# Substitutions in an antibody Fv against HicB

The target was the bacterial pilus assembly protein HicB.

Target sequence: MNSKHQKTLQAVFAKPISATIEWRRIELLLIGIGCQCVEGEGSRVSFLMNCHRLDLHRPHPGKEAKRYQVKDVQSFLVLIGVKP

Starting Fv, numbered sequentially along each chain: VH: QVQLQESGPGLVKPSETLSLTCTVSGGSISDFFSNWGWIRQPPGKGLEWIGSIYFIGNPRYNPSLKSRVTISVDTSKNQFSLKMNSMTAADTAVYYCARRELVEVSETRDSFSWIFAYWGQGTLVTVSS VL: QSALTQPPSVSGAPGQRVAISCTGSSADTGVANYVHWYQQLPRTAPKLLIYGNSNRPSGVPDRFSGSQSGTSASLVITGLQPEDEADYFCQSGGTRSNYSVFGTGTKVTVL

Modelled complex:
């Protein structure tokens, strides 16, 4: 499990921004780091850490996160103090 | 391999505060993917989860104990700690520290769960006047 | 009572089958809340035996198996061995809650 999370973390910080990261791996990374996952309406999902909030939509029909979502995840991780 | 060792007093007087420390070796407490927990077991009885903490914040506590428990991390010493206020004879137990891990249990969306992967040897704490 | 109930004890002769139930007091112990099992040999810390209802970690003999249905989970030991005499605990906890709940524990005695 830890090696999968580490690979996902490295992939989120890859340059150029990846389009091939499976959404499920991002969800697990954020939960595993300690974010609270809150379900919203439809495909909405939010991740909470301390005073910070990341709002996303689960991808459909694909299983991979879009580049802009990966960038938002990267920015959120930096904001909460997580580094690759 | 990660190894955990509890340390602290074996005897605590009623109404006083228990303070225990878990020293982590063979790995770093600053691992973003780890969760550090405390569990206790009264003599001859079952296991009770006390609480846990992520390296980067947000401890979680058993609701029945929350009002008197604090768990914290000291990264400079590679340790995490338990403080439990207002000890009584009912708190006499073996106290374990543990590393929790989030494991994949199936391929579906709700397919992950927390396990207690590594345990310390335990330390007996007796509450007696 | 804790949220997960186990029989206090079960027993069997060497070679026999024993089963240990783990039941929750709420629907939240069902499919979304996977059950894990720990073996605690005398005077030792618990050790993970089964995770995610039925998965065996490396090194756990295949005579240990687990299953889940509804709000109940079961640990089965076939071909019971003298070294299986121990306490067994179930544990549940969902991904989102981060809370952990242990079962009341079952002593397995090998006759």
């Amino acid at each position: 499990m830890n090696s999968k999370h580490q690979k996902t973390l490295q992939a989120v910080f890859a340059k150029p921004i990846s389009a091939t990261i499976e959404w499920r791996r991002i969800e697990l990374l954020l939960i595993g780091i300690g974010c609270q996952c809150v379900e919203g309406e439809g495909s909405r999902v939010s991740f909470l850490m301390n005073c910070h909030r990341l709002d996303l939509h689960r991808p459909h029909p694909g299983k991979e996160a879009k580049r802009y979502q990966v960038k938002d995840v990267q920015s959120f991780l930096v904001l909460i103090g997580v580094k690759p | 391999q990660v190894q955990l060792q509890e340390s602290g007093p074996g005897l605590v007087k009623p109404s006083e505060t228990l303070s225990l420390t878990c020293t982590v070796s063979g790995g770093s407490i600053s691992d973003f993917f780890s969760n550090w927990g405390w569990i206790r077991q009264p003599p001859g009885k079952g296991l009770e989860w006390i609480g846990s903490i992520y390296f980067i914040g947000n401890p979680r506590y058993n609701p029945s104990l929350k009002s008197r428990v604090t768990i914290s991390v000291d990264t400079s010493k590679n340790q995490f700690s338990l403080k439990m206020n207002s000890m009584t004879a009912a708190d006499t137990a073996v106290y374990y520290c543990a590393r929790r891990e989030l494991v994949e249990v199936s391929e579906t969306r709700d397919s992950f769960s927390w396990i207690f992967a590594y345990w310390g040897q335990g330390t007996l704490v007796t509450v007696s006047s | 009572q804790s949220a997960l109930t186990q029989p206090p004890s079960v027993s069997g002769a060497p070679g026999q089958r024993v089963a240990i139930s783990c039941t929750g007091s709420s629907a939240d112990t069902g499919v979304a809340n996977y059950v894990h099992w720990y073996q605690q040999l005398p005077r030792t810390a618990p050790k993970l035996l089964i995770y995610g209802n039925s998965n065996r970690p490396s090194g756990v003999p295949d005579r240990f198996s687990g299953s889940q249905s509804g709000t109940s989970a079961s640990l089965v030991i076939t071909g019971l061995q003298p070294e299986d005499e121990a306490d067994y605990f179930c544990q549940s906890g969902g991904t989102r809650s981060n809370y952990s709940v242990f079962g009341t524990g079952t002593k397995v005695t090998v006759l």

All structures and effects on binding were computed from predictions of the interface, not measured.

## Design 1: heavy p.Phe32Ser and p.Arg109Gly

Heavy Phe32 in CDR-H1, which rested against target Val82, became serine. Heavy Arg109 in CDR-H3, near the like-charged target Arg58, became glycine. The calculation disfavored the pair, and the starting Fv remained the running best. Neither new residue could be placed reliably, so contacts offered no explanation.

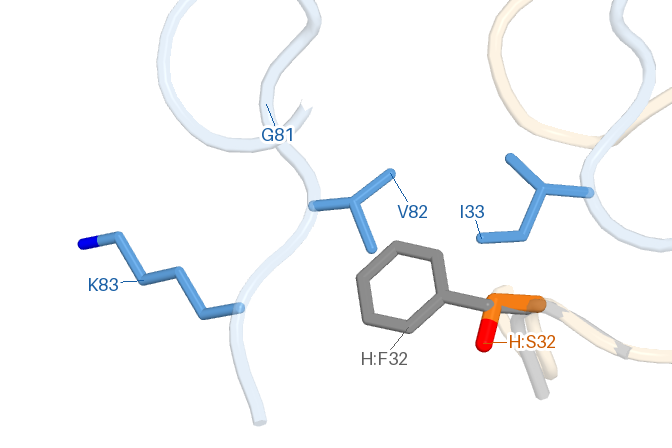
Heavy p.Phe32Ser is shown near target Ile33 and Val82, with the old side chain gray, the new one orange and target residues blue. The close-ups each come from a single predicted structure, whose polar contacts are dashed; only those that persist from model to model count as bonds in the text.

## Design 2: heavy p.Tyr54Phe and p.Ile56Leu

In CDR-H2, phenylalanine replaced heavy Tyr54, which lay against target Ile33 and Gly34, and leucine replaced heavy Ile56, which contacted target Met49. Predicted affinity rose, making this the running best. The new residues kept those partners, while heavy Leu102 reached target Leu28 and Ile31, and heavy Val103 reached target Met1. Dropping a hydroxyl or moving a branch point may have improved the fit to this nonpolar patch.

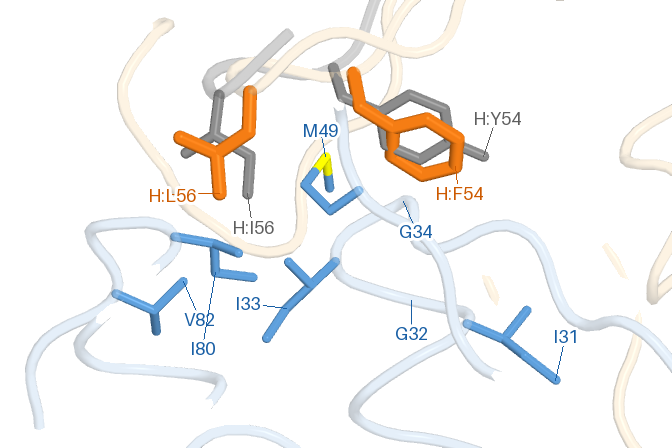
Heavy p.Tyr54Phe and p.Ile56Leu are shown with target Ile33, Gly34 and Met49.

## Design 3: heavy p.Phe112Trp and light p.Thr95Leu

Heavy Phe112 in CDR-H3, which contacted target Leu28 and Ile31, became tryptophan. Light Thr95 in CDR-L3, which grazed target Ile31, became leucine. The design was predicted to bind far better, and both substitutions were carried forward.

Heavy Trp112 spread across target Asn2, Lys4, His5 and Leu28, whereas light Leu95 remained marginal. Hydrogen bonds formed from heavy Leu56 and Asn58 to target Asn50, and from heavy Asp110 to target Arg24. Heavy Leu102 lost its packing, and heavy Glu104 lost a salt bridge to target Arg24. The larger ring plausibly covered the helical surface better, although neither substitution was tested alone.

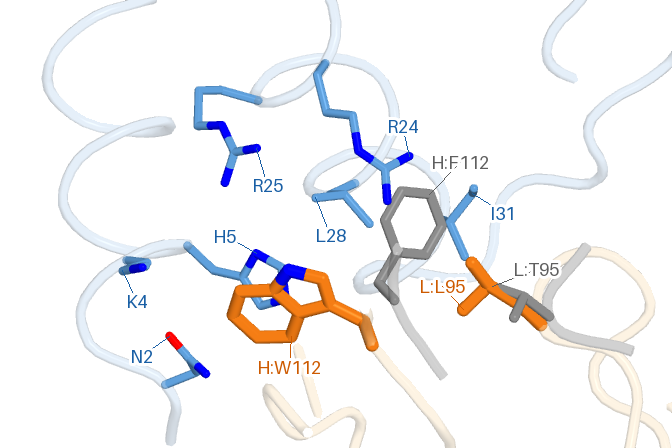
Heavy p.Phe112Trp and light p.Thr95Leu are shown with target Asn2, Lys4, His5, Leu28 and Ile31.

## Design 4: heavy p.Phe33Pro and p.Asp110Gly

Proline replaced heavy Phe33 in CDR-H1, which sat among target Met1, His5, Gln6, Leu29 and Ile33. Glycine replaced heavy Asp110 in CDR-H3, which formed salt bridges with target Arg24 and Arg25. Predicted affinity fell, and the pair was dropped. Heavy Pro33 reached only target His5 and Gly32, and heavy Gly110 scarcely met target Arg24. Losing either the aromatic packing or the charge pairing could account for the decline.

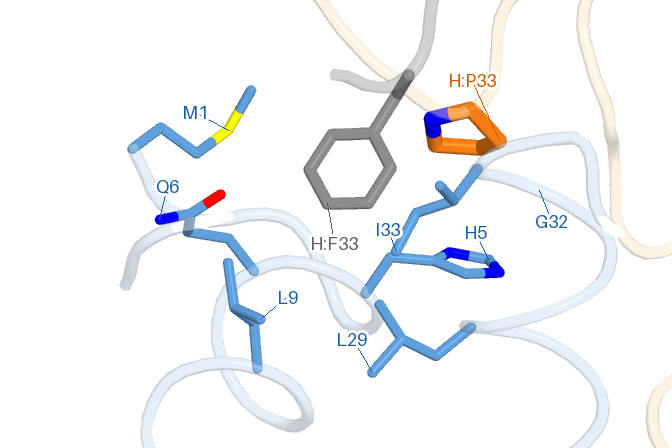
Heavy p.Phe33Pro is shown with target Met1, His5, Leu29 and Gly32.

## Design 5: heavy p.Ser34Leu and p.Ser111Glu

Heavy Ser34 in CDR-H1, which had no consistent target partner, became leucine. Heavy Ser111 in CDR-H3, at the edge of target Arg24, became glutamate. The calculation favored this design, which became the running best.

Heavy Leu34 only brushed target Gly32, and heavy Glu111 formed no salt bridge. Nearby, heavy Phe32 gained target Met1 and Ile33, heavy Phe33 exchanged target Ile33 for Leu28, and heavy Phe54 lost target Ile33. The benefit may have come from a resettled CDR-H1 or from added negative charge near the target arginines.

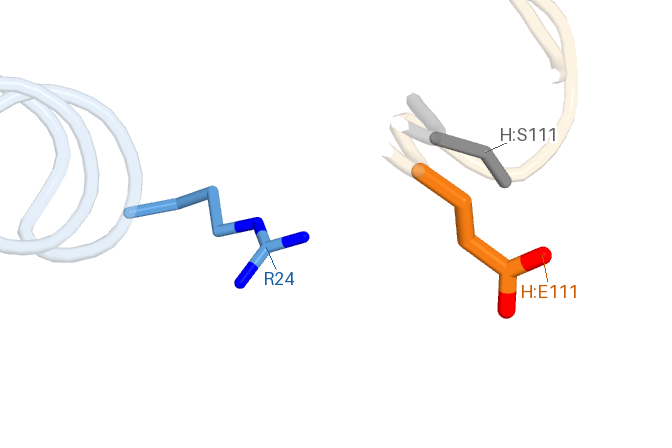
Heavy p.Ser111Glu is shown beside target Arg24.

## Design 6: heavy p.Phe32Thr and p.Leu56Ile

Heavy Phe32, which covered target Met1, Ile33 and Val82, became threonine. Heavy Leu56, which contacted target Met49 and Asn50, reverted to isoleucine. The substitutions were predicted to diminish binding and were not kept. Heavy Ile56 preserved the leucine's contacts, but heavy Thr32 retained only target Ile33, and heavy Phe33 lost its backbone hydrogen bond to target Gly32. A small polar residue at heavy position 32 probably covered this hydrophobic patch poorly.

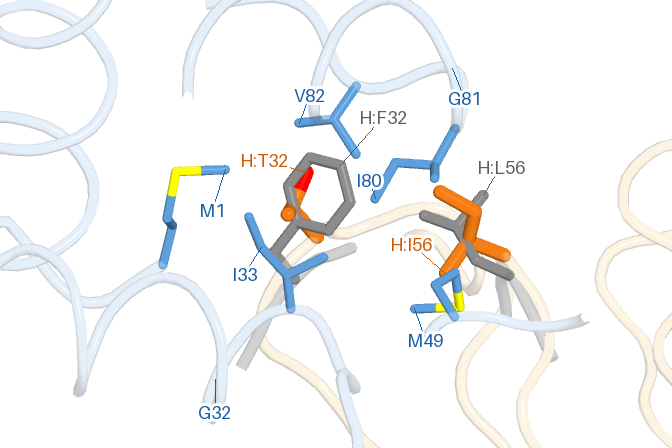
Heavy p.Phe32Thr and p.Leu56Ile are shown with target Met1, Ile33, Met49 and Val82.

## Design 7: heavy p.Asp31Phe and p.Gly57Leu

Phenylalanine replaced heavy Asp31 in CDR-H1, which lacked a stable contact, and leucine replaced heavy Gly57 in CDR-H2, which skimmed target Asn50. This design was predicted to bind worse and was set aside. Neither larger side chain found new packing. Heavy Arg60 and Trp114 gained contacts while heavy Phe33 lost target Leu28, mixed changes that did not explain the result.

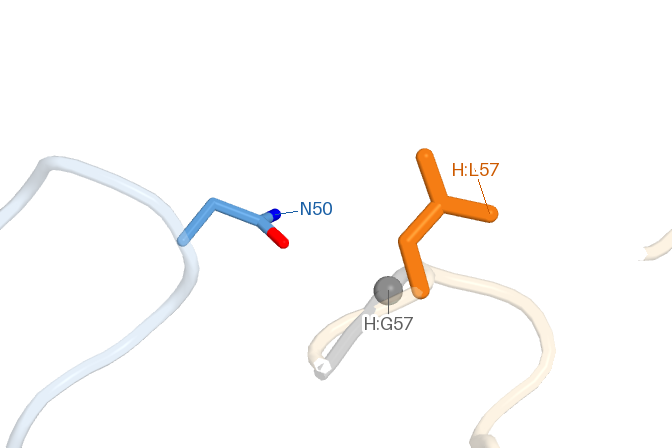
Heavy p.Gly57Leu is shown beside target Asn50.

## Design 8: heavy p.Glu111Ser and p.Trp112Tyr

Heavy Glu111, which grazed target Arg24, reverted to serine, and heavy Trp112, which lay on target His5 and Leu28, became tyrosine. Predicted affinity was essentially unchanged, so the running best stood. Heavy Tyr112 kept the same partners, and heavy Ser111 stayed peripheral. Tyrosine apparently could stand in for tryptophan, and the neighboring charge seemed dispensable in this pairing.

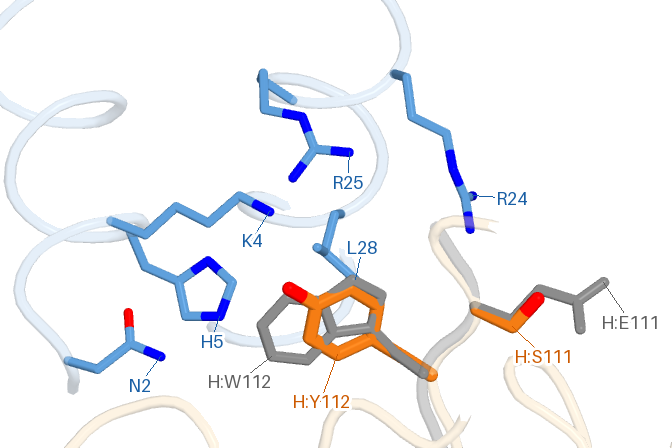
Heavy p.Glu111Ser and p.Trp112Tyr are shown with target His5, Arg24 and Leu28.

## Design 9: heavy p.Asp31Arg and p.Phe33Tyr

Heavy Asp31, still without a partner, became arginine. Heavy Phe33, set against target Met1, His5, Leu28, Leu29 and Gly32, became tyrosine. The calculation showed no clear preference, and neither substitution was adopted. Heavy Arg31 brushed target Met1, and heavy Tyr33 kept every partner except target Leu28, suggesting that the site tolerated a ring hydroxyl. Heavy Asp110 lost its salt bridge to target Arg24 without evident net cost.

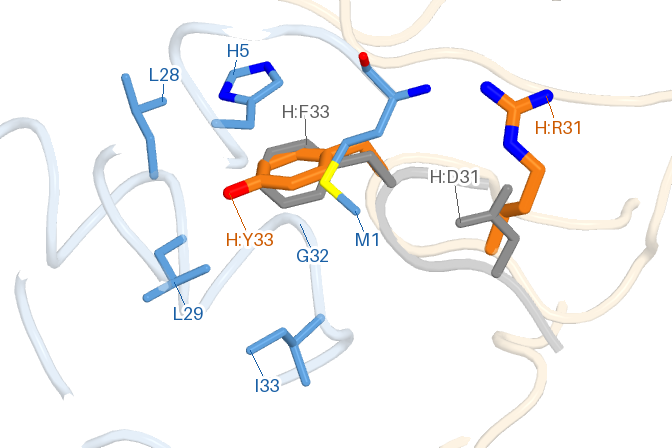
Heavy p.Asp31Arg and p.Phe33Tyr are shown with target Met1, His5, Leu29 and Gly32.

## Design 10: heavy p.Phe32Ile and p.Leu102Phe

Isoleucine replaced heavy Phe32 over target Met1, Ile33 and Val82. Phenylalanine replaced heavy Leu102 in CDR-H3, which just reached target Gly32. Predicted binding stayed about level, leaving the running best in place. Heavy Ile32 held target Ile33 and Val82, and heavy Phe102 engaged target His5, Leu28, Ile31 and Gly32. Heavy Phe33, however, lost its hold on target Leu28 and Gly32, so gains and losses may have canceled.

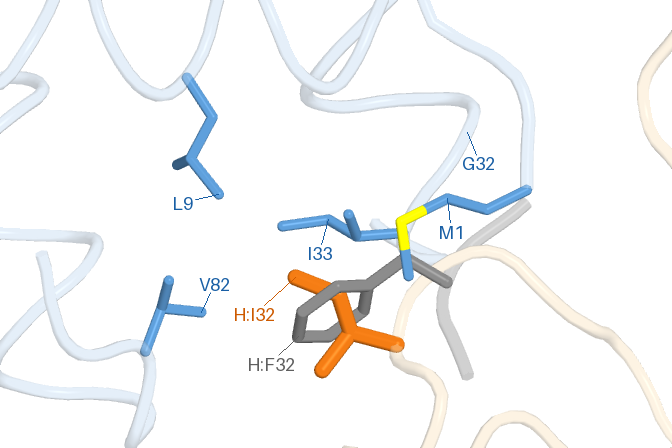
Heavy p.Phe32Ile is shown with target Met1, Ile33 and Val82.

## Design 11: heavy p.Leu56Arg and p.Asp110Asn

Heavy Leu56, which touched target Met49 and hydrogen-bonded through its backbone to target Asn50, became arginine. Heavy Asp110, paired with target Arg24 and Arg25, became asparagine. The design was disfavored by the calculation and discarded.

Heavy Arg56 kept target Met49 and bonded to the backbone of target Ile80, but both it and heavy Asn58 lacked the earlier bonds to target Asn50. Heavy Asn110 hydrogen-bonded to target Glu22, Arg24 and Arg25. These neutral bonds may not have made up for the lost salt bridges or the loosened CDR-H2.

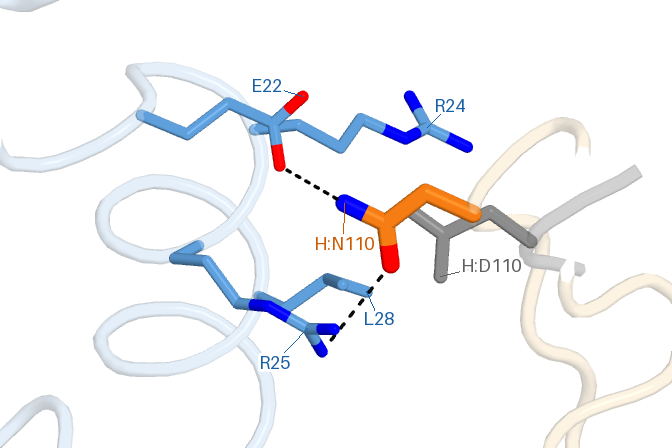
Heavy p.Asp110Asn is shown with target Glu22, Arg24 and Arg25.

## Design 12: heavy p.Phe33Leu and p.Asp110Glu

Leucine replaced heavy Phe33 amid target Met1, His5, Leu28, Leu29 and Gly32, and glutamate replaced heavy Asp110 beside target Arg24 and Arg25. Predicted affinity fell, and the running best was retained. Heavy Leu33 gained target Asn2 but lost target Leu28 and Leu29. Heavy Glu110 formed no salt bridges and approached the like-charged target Glu22, suggesting that the longer side chain misplaced its charge. Either change could have contributed.

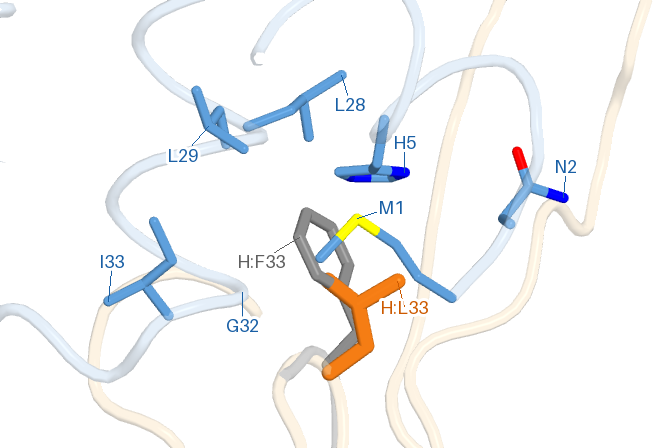
Heavy p.Phe33Leu is shown with target Met1, Asn2, His5, Leu28 and Leu29.

## Design 13: heavy p.Phe54Gln and p.Asp110Trp

Heavy Phe54, which lay over target Gly34, became glutamine, and heavy Asp110, the partner of target Arg24 and Arg25, became tryptophan. The pair was predicted to diminish binding sharply and was rejected. Heavy Gln54 bonded to the backbone of target Ile33 and touched target Met49. Heavy Trp110 lay against target Arg24, Arg25 and Leu28, while heavy Phe32 lost target Met1 and Ile33. The added packing probably could not offset the lost charge pairing and disturbed CDR-H1.

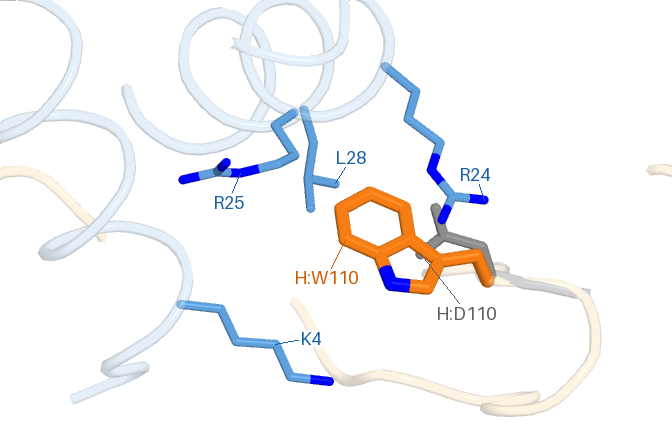
Heavy p.Asp110Trp is shown with target Arg24, Arg25 and Leu28.

## Design 14: heavy p.Phe54Trp and p.Asn58Leu

Tryptophan replaced heavy Phe54 at target Gly34. Leucine replaced heavy Asn58 in CDR-H2, which hydrogen-bonded to the backbone of target Gly34, Leu48 and Asn50. Predicted to bind worse, this design was not carried forward. Heavy Trp54 added target Ile33 and a bond to the backbone of target Gly32, but heavy Leu58 merely touched target Met49. Leucine has no amide to sustain the polar network, a likely cost, although the bulkier ring may also have mattered.

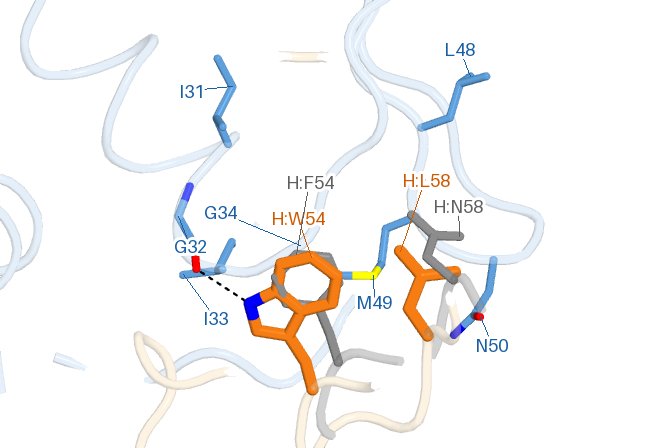
Heavy p.Phe54Trp and p.Asn58Leu are shown with target Gly32, Gly34, Leu48, Met49 and Asn50.

## Design 15: heavy p.Asp110Ser and p.Trp112Phe

Heavy Asp110, salt-bridged to target Arg24 and Arg25, became serine. Heavy Trp112, on target His5 and Leu28, reverted to phenylalanine. The calculation strongly disfavored the combination, and the running best stood. Heavy Ser110 kept only the backbone hydrogen bond to target Arg24, and heavy Phe112 reached only target Leu28. Weakening the electrostatic and packing contacts of CDR-H3 together may explain the size of the drop.

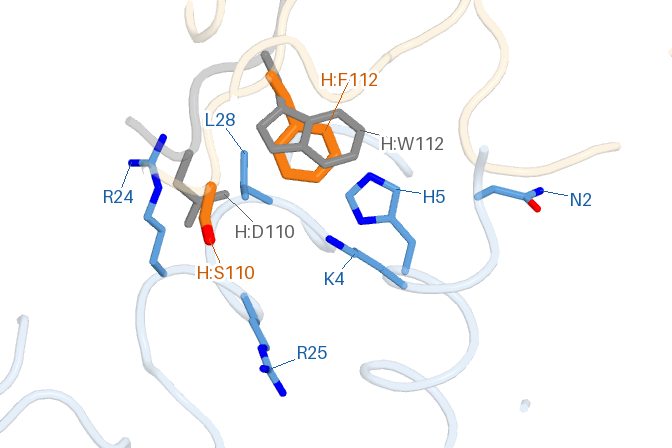
Heavy p.Asp110Ser and p.Trp112Phe are shown with target His5, Arg24, Arg25 and Leu28.

## Design 16: heavy p.Leu56Ile and light p.Asn98His

Heavy Leu56, at target Met49 and Asn50, became isoleucine. Light Asn98 in CDR-L3, which had no lasting contact, became histidine. Predicted affinity hardly moved, and the pair was not adopted. Heavy Ile56 kept the same partners, and light His98 met target Gly34 and bonded to the backbone of target Ile31. The two aliphatic residues may have been interchangeable, or the histidine may have masked a small loss.

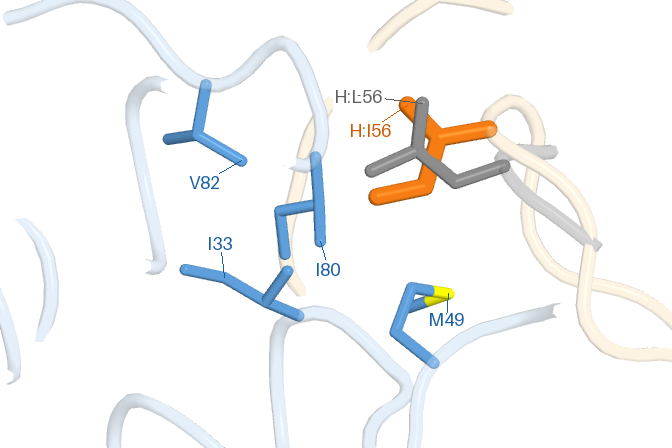
Heavy p.Leu56Ile is shown with target Ile33, Met49, Ile80 and Val82.

## The final design and what the predictions favored

Design 5 was the overall best and was predicted to bind far better than the starting Fv, with a confidently modelled interface. It carried heavy p.Ser34Leu, p.Tyr54Phe, p.Ile56Leu, p.Ser111Glu and p.Phe112Trp, together with light p.Thr95Leu.

Final sequence: VH: QVQLQESGPGLVKPSETLSLTCTVSGGSISDFFLNWGWIRQPPGKGLEWIGSIFFLGNPRYNPSLKSRVTISVDTSKNQFSLKMNSMTAADTAVYYCARRELVEVSETRDEWSWIFAYWGQGTLVTVSS VL: QSALTQPPSVSGAPGQRVAISCTGSSADTGVANYVHWYQQLPRTAPKLLIYGNSNRPSGVPDRFSGSQSGTSASLVITGLQPEDEADYFCQSGGLRSNYSVFGTGTKVTVL

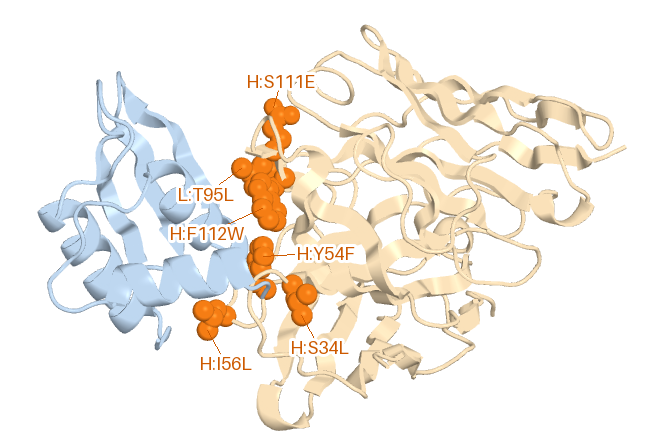
The final complex is shown with the target pale blue, the binder pale orange and side chains that differ from the start as orange spheres.

Because substitutions came in pairs, preferences at single positions remained inferences. The predictions favored broad hydrophobic coverage of the target's helices and neighboring residues. This meant phenylalanine or isoleucine at heavy 32 against target Ile33 and Val82, phenylalanine or tyrosine at heavy 33 against target His5 and Leu29, and tryptophan or tyrosine at heavy 112, spanning target His5 and Leu28. Heavy Phe54 on target Gly34, an aliphatic residue at heavy 56 on target Met49, and light Leu95 on target Leu28 and Ile31 extended that surface.

Among polar contacts, the predictions favored the short acidic side chain of heavy Asp110 at target Arg24 and Arg25, and the amide of heavy Asn58 against the target backbone. Salt bridges from heavy Glu104 to target Lys4 and from light Arg96 to target Glu27 and Glu39 were present but untested. The calculation disfavored every design that replaced heavy Asp110, even with glutamate. It also disfavored those with a small polar residue at heavy 32, a nonaromatic residue at heavy 33, arginine at heavy 56 or leucine at heavy 58.